Fitting a nanobody to a helical face of an AraC-like protein

A binder for this site on the AraC-like DNA-binding protein from Luteibacter has to cover a largely helical surface on which leucines and aromatic rings lie among hydroxyl groups and charged side chains. Burying the nonpolar parts is generally favorable, but any polar group buried with them loses its water and needs a new partner. Nothing here rests on a binding experiment: structures and outcomes alike are computed.

The target sequence is: MNESRLPPWARERLQRFIDAHLGRRLAISELASSIGYSESYFFRAFKASFGSTPHAYVLTRRLERACELMLATDDALSDIAVRCGLADQAHFTRRFRRAFDTPPGEWRRRERAVTFPP

The starting nanobody sequence is: QVQLVETGGGLVQAGGSLRLSCAASGNVRYYNQRGWYRQAPGKQRELVAAITSGGSTTYADSVQGRFTISRDNAKNAVYLQMNSLTPEDTAVYFCNALFKVKSETDHALHYWGQGTQVTVSS

Backbone model:
């Protein structure tokens, strides 16, 4: 068990920083710098506080944002992928399928049908 | 980022009822689970009731039969109807939303409201 946890102010700042920058590349060094920590200490403290690696957390936030956009907008999946920092549509589709066991296009159609029935 | 706001708390006499509401800032219908937790002074936060995206409900043993969780997807809201309240139900009640994805490191995002106080007097 990791003994060092991030203080509440650092957790909140990290969450805000990540949410504001999901659409672009996020280096671990940037995340650590946003709260004034070295990378090595940051990695351990992040896992202790959030229960996952920074990479897994960021990916989950990106997929969550993509789901939000797929239901709130008519944007193409390729545009949503880029807006959420998911390289391109092919990469987005692979990550989404692994996470949800269904392609994003099919997921979108199903969830919209439940929300807006004929 | 999803924001949750609880309303409906207050002071009520034992045997009375209250209805808690939790509004979400965005569409959370597809989230894996919505729920209510409570925390009494000096105690750990505990699950009270949960409802999955598919509509299945779960209740803590201490509230089974007295509390009912429900949702209104059009309003992005969940509710907790609390009947037959006792002083042991006194706590701060928190709305929760859970977004979970299947991945190599499986993990979940929990979103919490600020909490609403429920006080049951004898």

Residues are numbered sequentially along each chain, without an antibody numbering scheme. The starting nanobody meets the target through its CDR1 and CDR3 loops. All changes are in the binder, and each candidate is made from, and compared with, the best design so far, called the parent.

The first candidate combines R29K and Y30W in CDR1 with L109F and Y111R in CDR3. In the parent, R29 forms a salt bridge with target E111, Y30 rests on target C67, L71 and W107, L109 lies against target Y57, T60 and R61, and Y111 hydrogen-bonds to target E64. The candidate is a much poorer predicted binder and cannot be placed reliably on the target. The larger rings may crowd the interface, though no single change can be blamed.

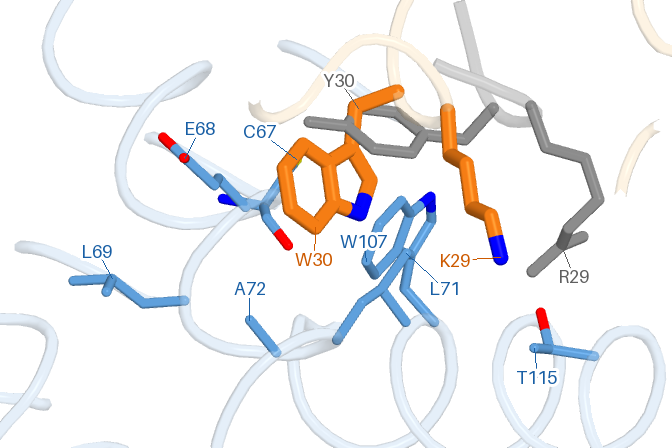
Y30W and R29K overlaid on the parent's pose near target C67, L71 and W107, with old side chains in gray, new ones in orange and target residues in blue. These views use one predicted model apiece and draw its polar contacts as dashes; only those that persist from model to model count as bonds in the text.

F99W enlarges a CDR3 ring that sits against target T60, E64, C67 and F100. The change is predicted to impair binding severely, leaving no well-defined complex. The indole is probably too bulky for this space in the parent's arrangement.

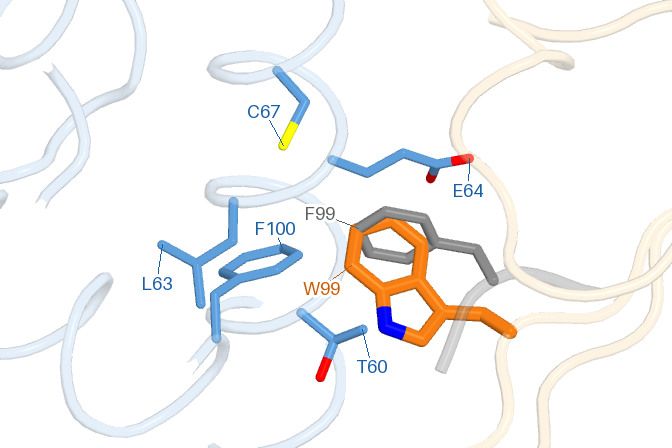
F99W overlaid on the parent's pose, with target T60, E64, C67 and F100.

F99S, V101D, K102Y and H107D come together in CDR3. Besides the F99 ring, they replace a valine touching target T60, A99 and F100, a lysine paired with target D101, and a histidine lying on target S52, Y57 and T60. The set is computed to be strongly unfavorable, and no dependable pose emerges. Lost packing, a lost salt bridge and the cost of burying carboxylates could all contribute.

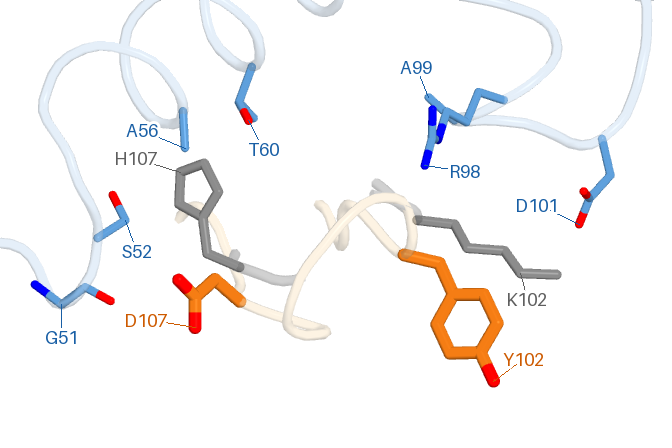
H107D and K102Y in the parent's pose, near target S52, T60, A99 and D101.

E104Q neutralizes a CDR3 residue that has no lasting contact with the target. This candidate is a far poorer predicted binder, with no reliable placement. The contacts do not explain the result.

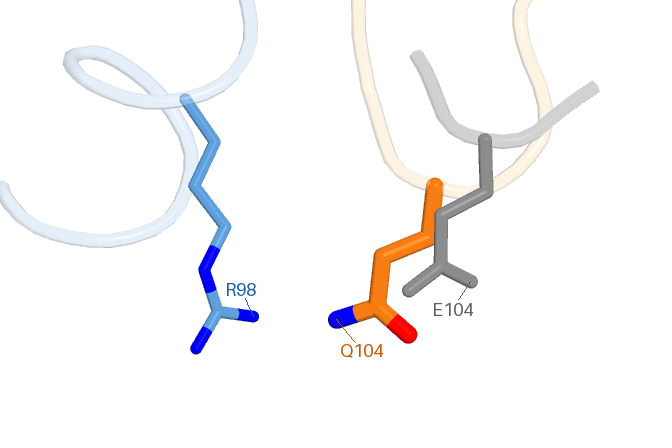
E104Q shown with target R98.

The next candidate carries R29M, V101I, H107T and Y111H. These alter the partners of target E111 and E64, the valine against target A99 and F100, and the histidine against target S52, Y57 and T60. Together they are predicted to impair binding greatly, and the binding geometry becomes uncertain. Disturbing the polar contacts with the target's glutamates is one possible cause.

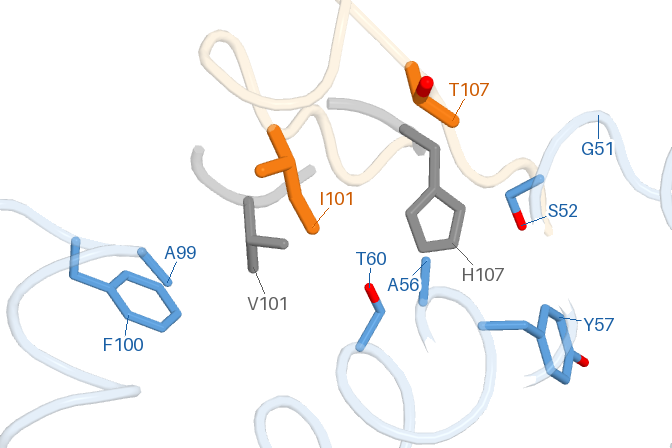
H107T and V101I superimposed on the parent's pose, with target S52, Y57, A99 and F100.

H107T alone replaces the imidazole that lies on target S52, Y57 and T60. It is predicted to improve binding, and this candidate becomes the parent. The threonine still touches target S52 and T60 but gives up Y57, which suggests that a compact polar side chain fits here more comfortably than a ring. The preceding candidate's loss therefore seems to depend on its other changes.

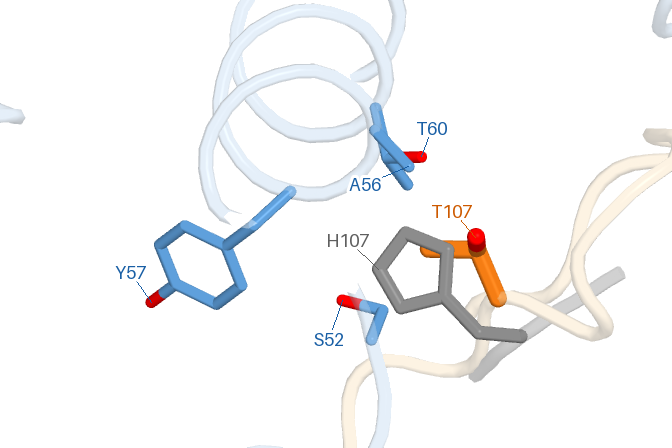
H107T among target S52, A56, Y57 and T60.

L109D puts a carboxylate in place of the leucine that now contacts target Y57, T60, R61 and E64. The change is computed to be highly unfavorable, with no credible complex. Although aspartate might in principle pair with target R61, it probably sacrifices nonpolar packing and brings like charge close to target E64.

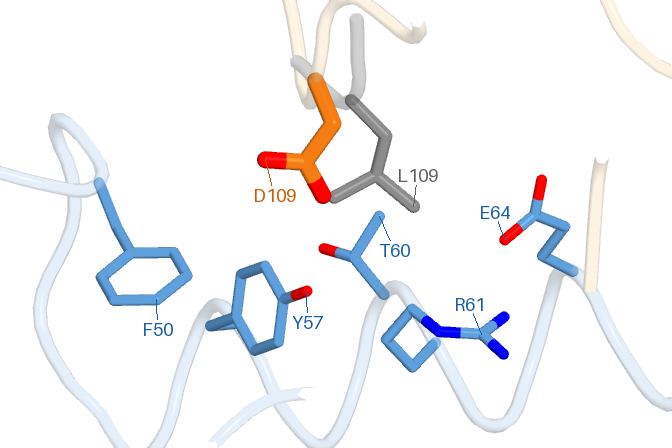
L109D overlaid on the parent's pose beside target Y57, T60, R61 and E64.

T52D and G54S in CDR2 accompany V101L and D106Y in CDR3. Neither CDR2 residue has a steady target contact, V101 touches target T60, A99 and F100, and D106 only grazes target G51. The candidate is a better predicted binder, and all four changes pass into the new parent. Y106 now lies across target L59, T60, L63 and A99, L101 contacts target A99 and F100, and the CDR2 pair remains unengaged. Binder T107 trades its packing on target T60 for a hydrogen bond from its own backbone, and it both touches target Y57 and bonds to that residue's backbone. Binder K102 loses its backbone hydrogen bond with target A99. Covering a nonpolar patch with tyrosine is a plausible source of the gain, but its share is not isolated.

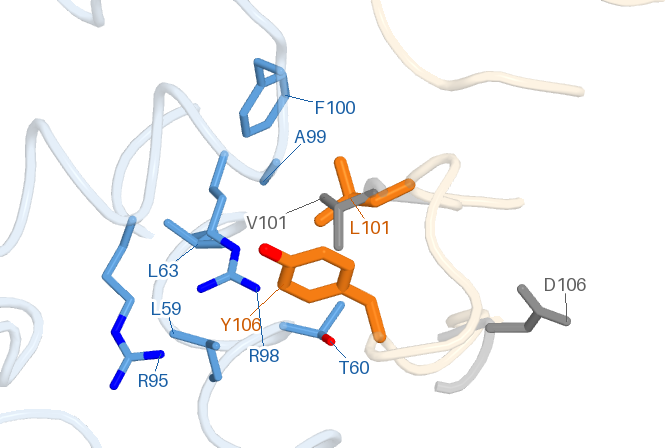
V101L and D106Y with target L59, T60, L63, A99 and F100.

Y31G removes a CDR1 side chain that leans on target E64 and hydrogen-bonds to it. The result is a much poorer predicted binder whose position on the target is unresolved. The glutamate presumably loses a partner, and glycine may also loosen the loop.

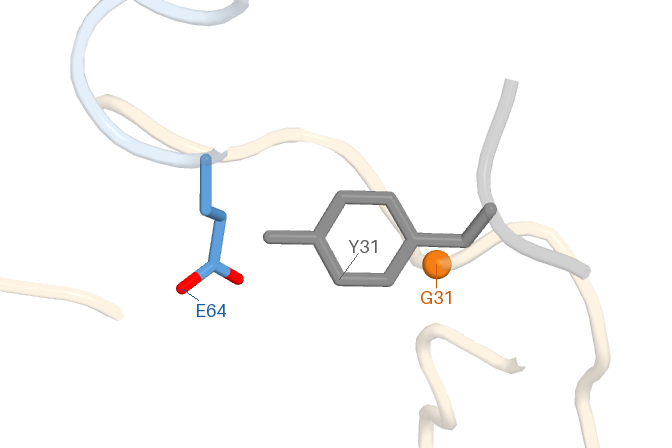
Y31G in the parent's pose, next to target E64.

R29M, Y106P, T107L and Y111N are tried together. In this parent R29 touches target V114, Y106 covers the patch around target L59 and L63, T107 hydrogen-bonds with target S52, Y57 and T60, and Y111 bonds to target E64. The combination is predicted to impair binding sharply and yields no trustworthy pose. Proline may distort CDR3, and leucine lacks threonine's hydroxyl, but the effects cannot be separated.

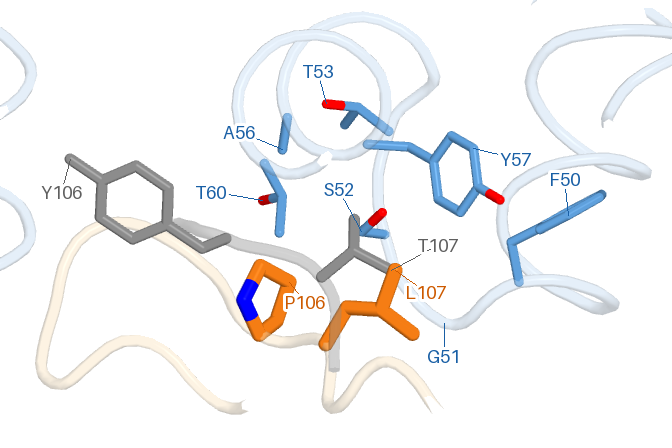
T107L and Y106P with target S52, A56, Y57 and T60.

Another candidate joins Y30L, F99W, T107I and Y111S. The outgoing Y30 touches target C67, L71 and W107, F99 touches target T60, E64 and F100, and T107 and Y111 bond to target S52 and E64, respectively. These changes are computed to be very unfavorable, and the binder shifts. W99 reaches target L63, but L30 loses target L71, I107 keeps only the hydrogen bond made by its backbone, and S111 has no steady contact. The added nonpolar contact apparently cannot make up for the losses.

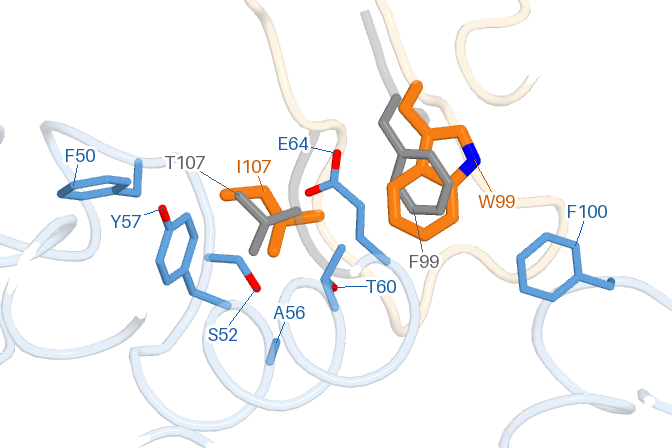
T107I and F99W with target S52, Y57, T60, E64 and F100.

Y30N substitutes a small amide for the ring resting on target C67, L71 and W107. It makes a far poorer predicted binder. N30 retains target C67 and W107 but not L71, and binder N27 loses a hydrogen bond to target T115, while the backbone of binder Q1 gains one to target E68. This hydrophobic patch probably needs a broader, less polar surface than asparagine offers.

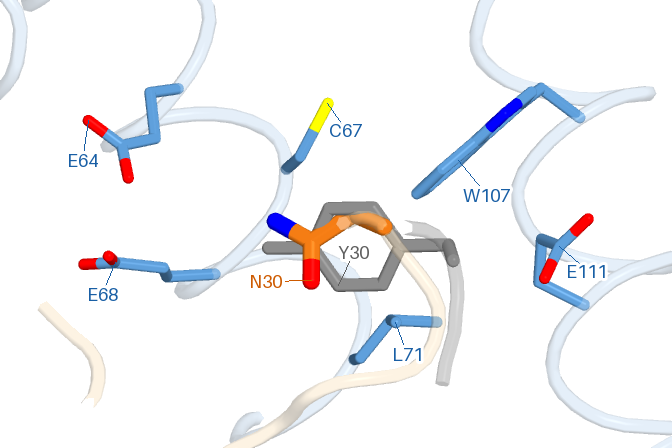
Y30N near target C67, E68, L71 and W107.

N27Y, Y30F, F99Y and T107S span both contacting loops. N27 touches target L71 and bonds to target T115, Y30 covers the patch around target C67, F99 meets target T60, E64 and F100, and T107 bonds around target S52. The set is predicted to impair binding heavily, and no clear pose remains. Several of these changes are conservative, so the fit may be sensitive to a single hydroxyl or methyl group, although the bulk added at position 27 could equally be responsible.

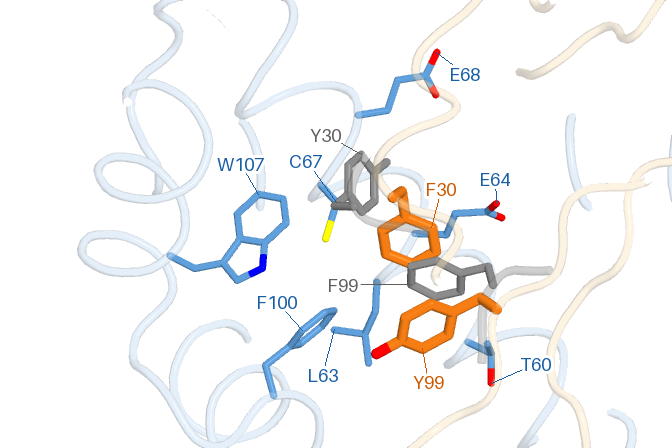
Y30F and F99Y overlaid on the parent's pose, with target E64, C67, F100 and W107.

Y30F also appears with F99V, L109Y and Y111Q. These affect the rings facing target L71 and F100, the leucine on target Y57, T60 and R61, and a tyrosine bonded to target E64. The candidate is a much poorer predicted binder and sits differently on the target. F30 moves onto target T60, L63, E64, C67 and F100, while V99 keeps only target F100. Y109 loses target R61, Q111 disengages, and binder Y106 leaves target L59 and L63. The CDR1 ring seems to fill space vacated at position 99, at the expense of contacts elsewhere.

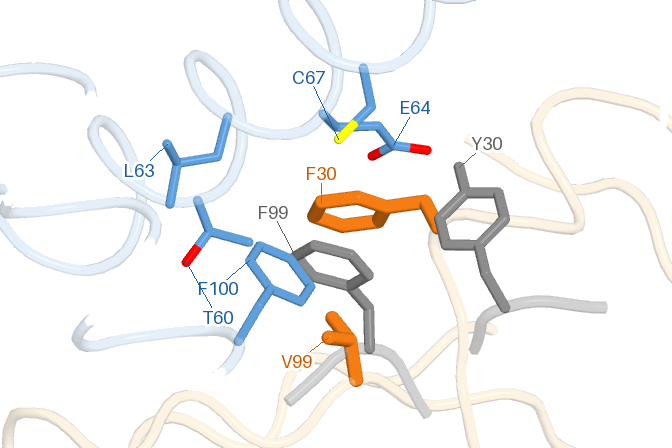
Y30F and F99V near target T60, L63, C67 and F100, with the parent laid onto the candidate's pose.

F99Y, L101Y, Y106R and Y111D replace the residues packed around target F100, A99 and L63, along with a hydrogen-bond donor to target E64. The group is computed to be strongly unfavorable, and the complex is left undefined. Likely costs include crowding near target F100, a charge on the leucine patch and an acid facing target E64.

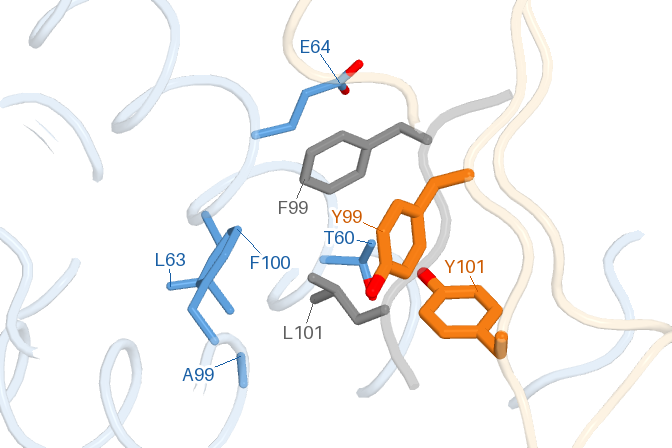
F99Y and L101Y in the parent's pose, with target T60, L63, A99 and F100.

D52T, S54G, Y106D and T107H restore starting residues, leaving V101L as the only difference from the start. The outgoing CDR2 residues make no steady contact, whereas Y106 covers target L59 and L63 and T107 bonds with target S52, Y57 and T60. The reversal is predicted to impair binding greatly. D106 again only brushes target G51, and H107 bonds to target S52 but lacks threonine's other hydrogen bonds. Binder L101 gains target T60 and L63, and binder K102 recovers its backbone bond to target A99. The leucine alone thus appears insufficient to sustain the parent's advantage.

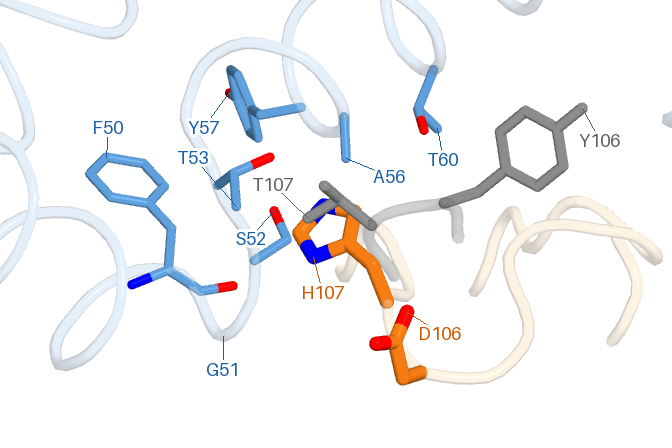
T107H and Y106D with target G51, S52, Y57 and T60.

T107D changes only the threonine that hydrogen-bonds with target S52, T60 and the backbone of Y57. A far poorer predicted binder results. The aspartate touches target S52 but makes none of those bonds, so it probably pays for partial burial of its charge with little in return.

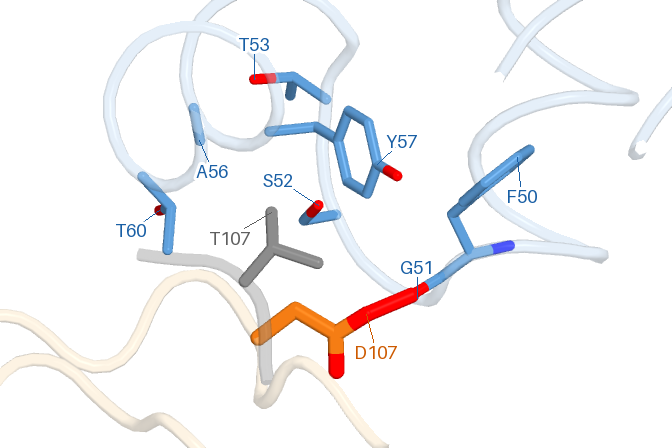
T107D beside target S52, A56, Y57 and T60.

L101P, T105L, Y106V and L109V all fall in CDR3. L101 contacts target A99 and F100, T105 skims target A56, Y106 spans target L59 and L63, and L109 rests on target Y57, T60 and R61. The combination is computed to be highly unfavorable, without a reliable pose. The shortened side chains may no longer reach their patches, and proline may reshape the loop.

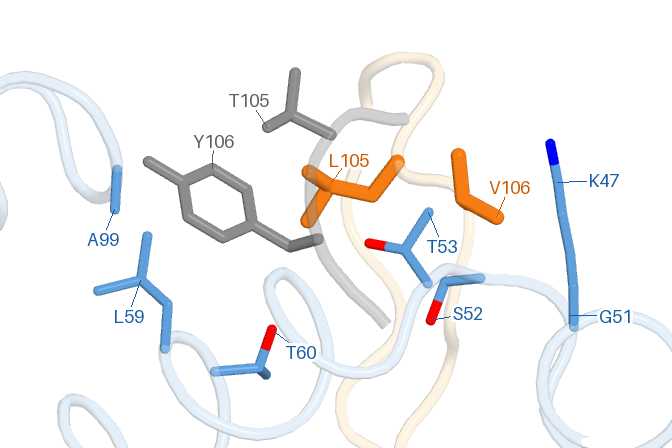
Y106V and T105L overlaid on the parent's pose, near target G51, L59, T60 and A99.

Y106W exchanges one aromatic residue for another over target L59, T60, L63 and A99. It is predicted to impair binding severely. Tryptophan keeps only target L59, and binder T107 loses its bond to the backbone of target Y57 while regaining packing against target T60. The larger ring seems unable to settle where tyrosine does and may displace its neighbor.

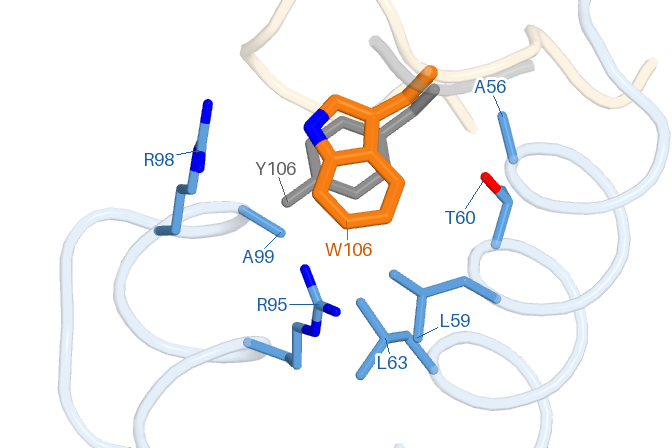
Y106W with target L59, T60, L63 and A99.

The best design overall is the parent carrying T52D, G54S, V101L, D106Y and H107T. It is a better predicted binder than the starting nanobody, and its interface is modelled with confidence.

Its sequence is: QVQLVETGGGLVQAGGSLRLSCAASGNVRYYNQRGWYRQAPGKQRELVAAIDSSGSTTYADSVQGRFTISRDNAKNAVYLQMNSLTPEDTAVYFCNALFKLKSETYTALHYWGQGTQVTVSS

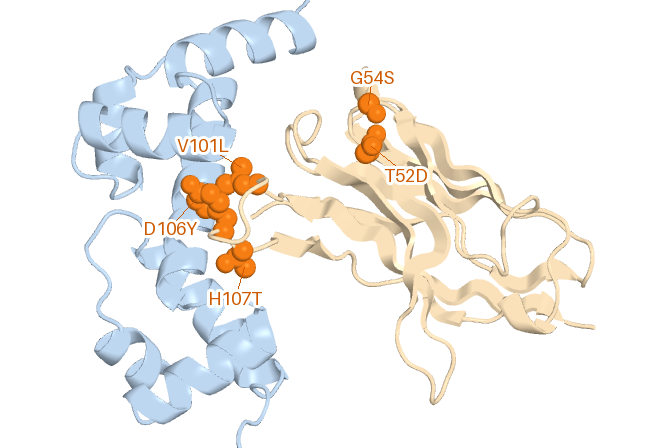
The whole final complex, with the target in pale blue, the binder in pale orange and side chains that differ from the start as orange spheres.

The predictions favor a binder that covers this target's nonpolar patches with closely sized side chains. In CDR1, Y30 supplies a ring for target C67, L71 and W107. In CDR3, F99 and L101 surround target F100, Y106 spans target L59, T60, L63 and A99, and L109 provides a nonpolar surface for target Y57, T60 and R61. Single changes support the choices at positions 30, 99, 106 and 109, whereas the separate value of L101 and the CDR2 changes is unknown.

Between these patches, the predictions favor neutral hydrogen-bonding groups: binder Y31 and Y111 for target E64, and a compact threonine at position 107 for target S52 and the backbone of Y57. Y111 is changed only in combinations, so its importance is less certain. The changes to avoid are tryptophan at binder positions 99 and 106, aspartate at 107 and 109, and loss of the rings at 30 and 31. The predictions also favor keeping binder E104, even though it has no steady partner on the target.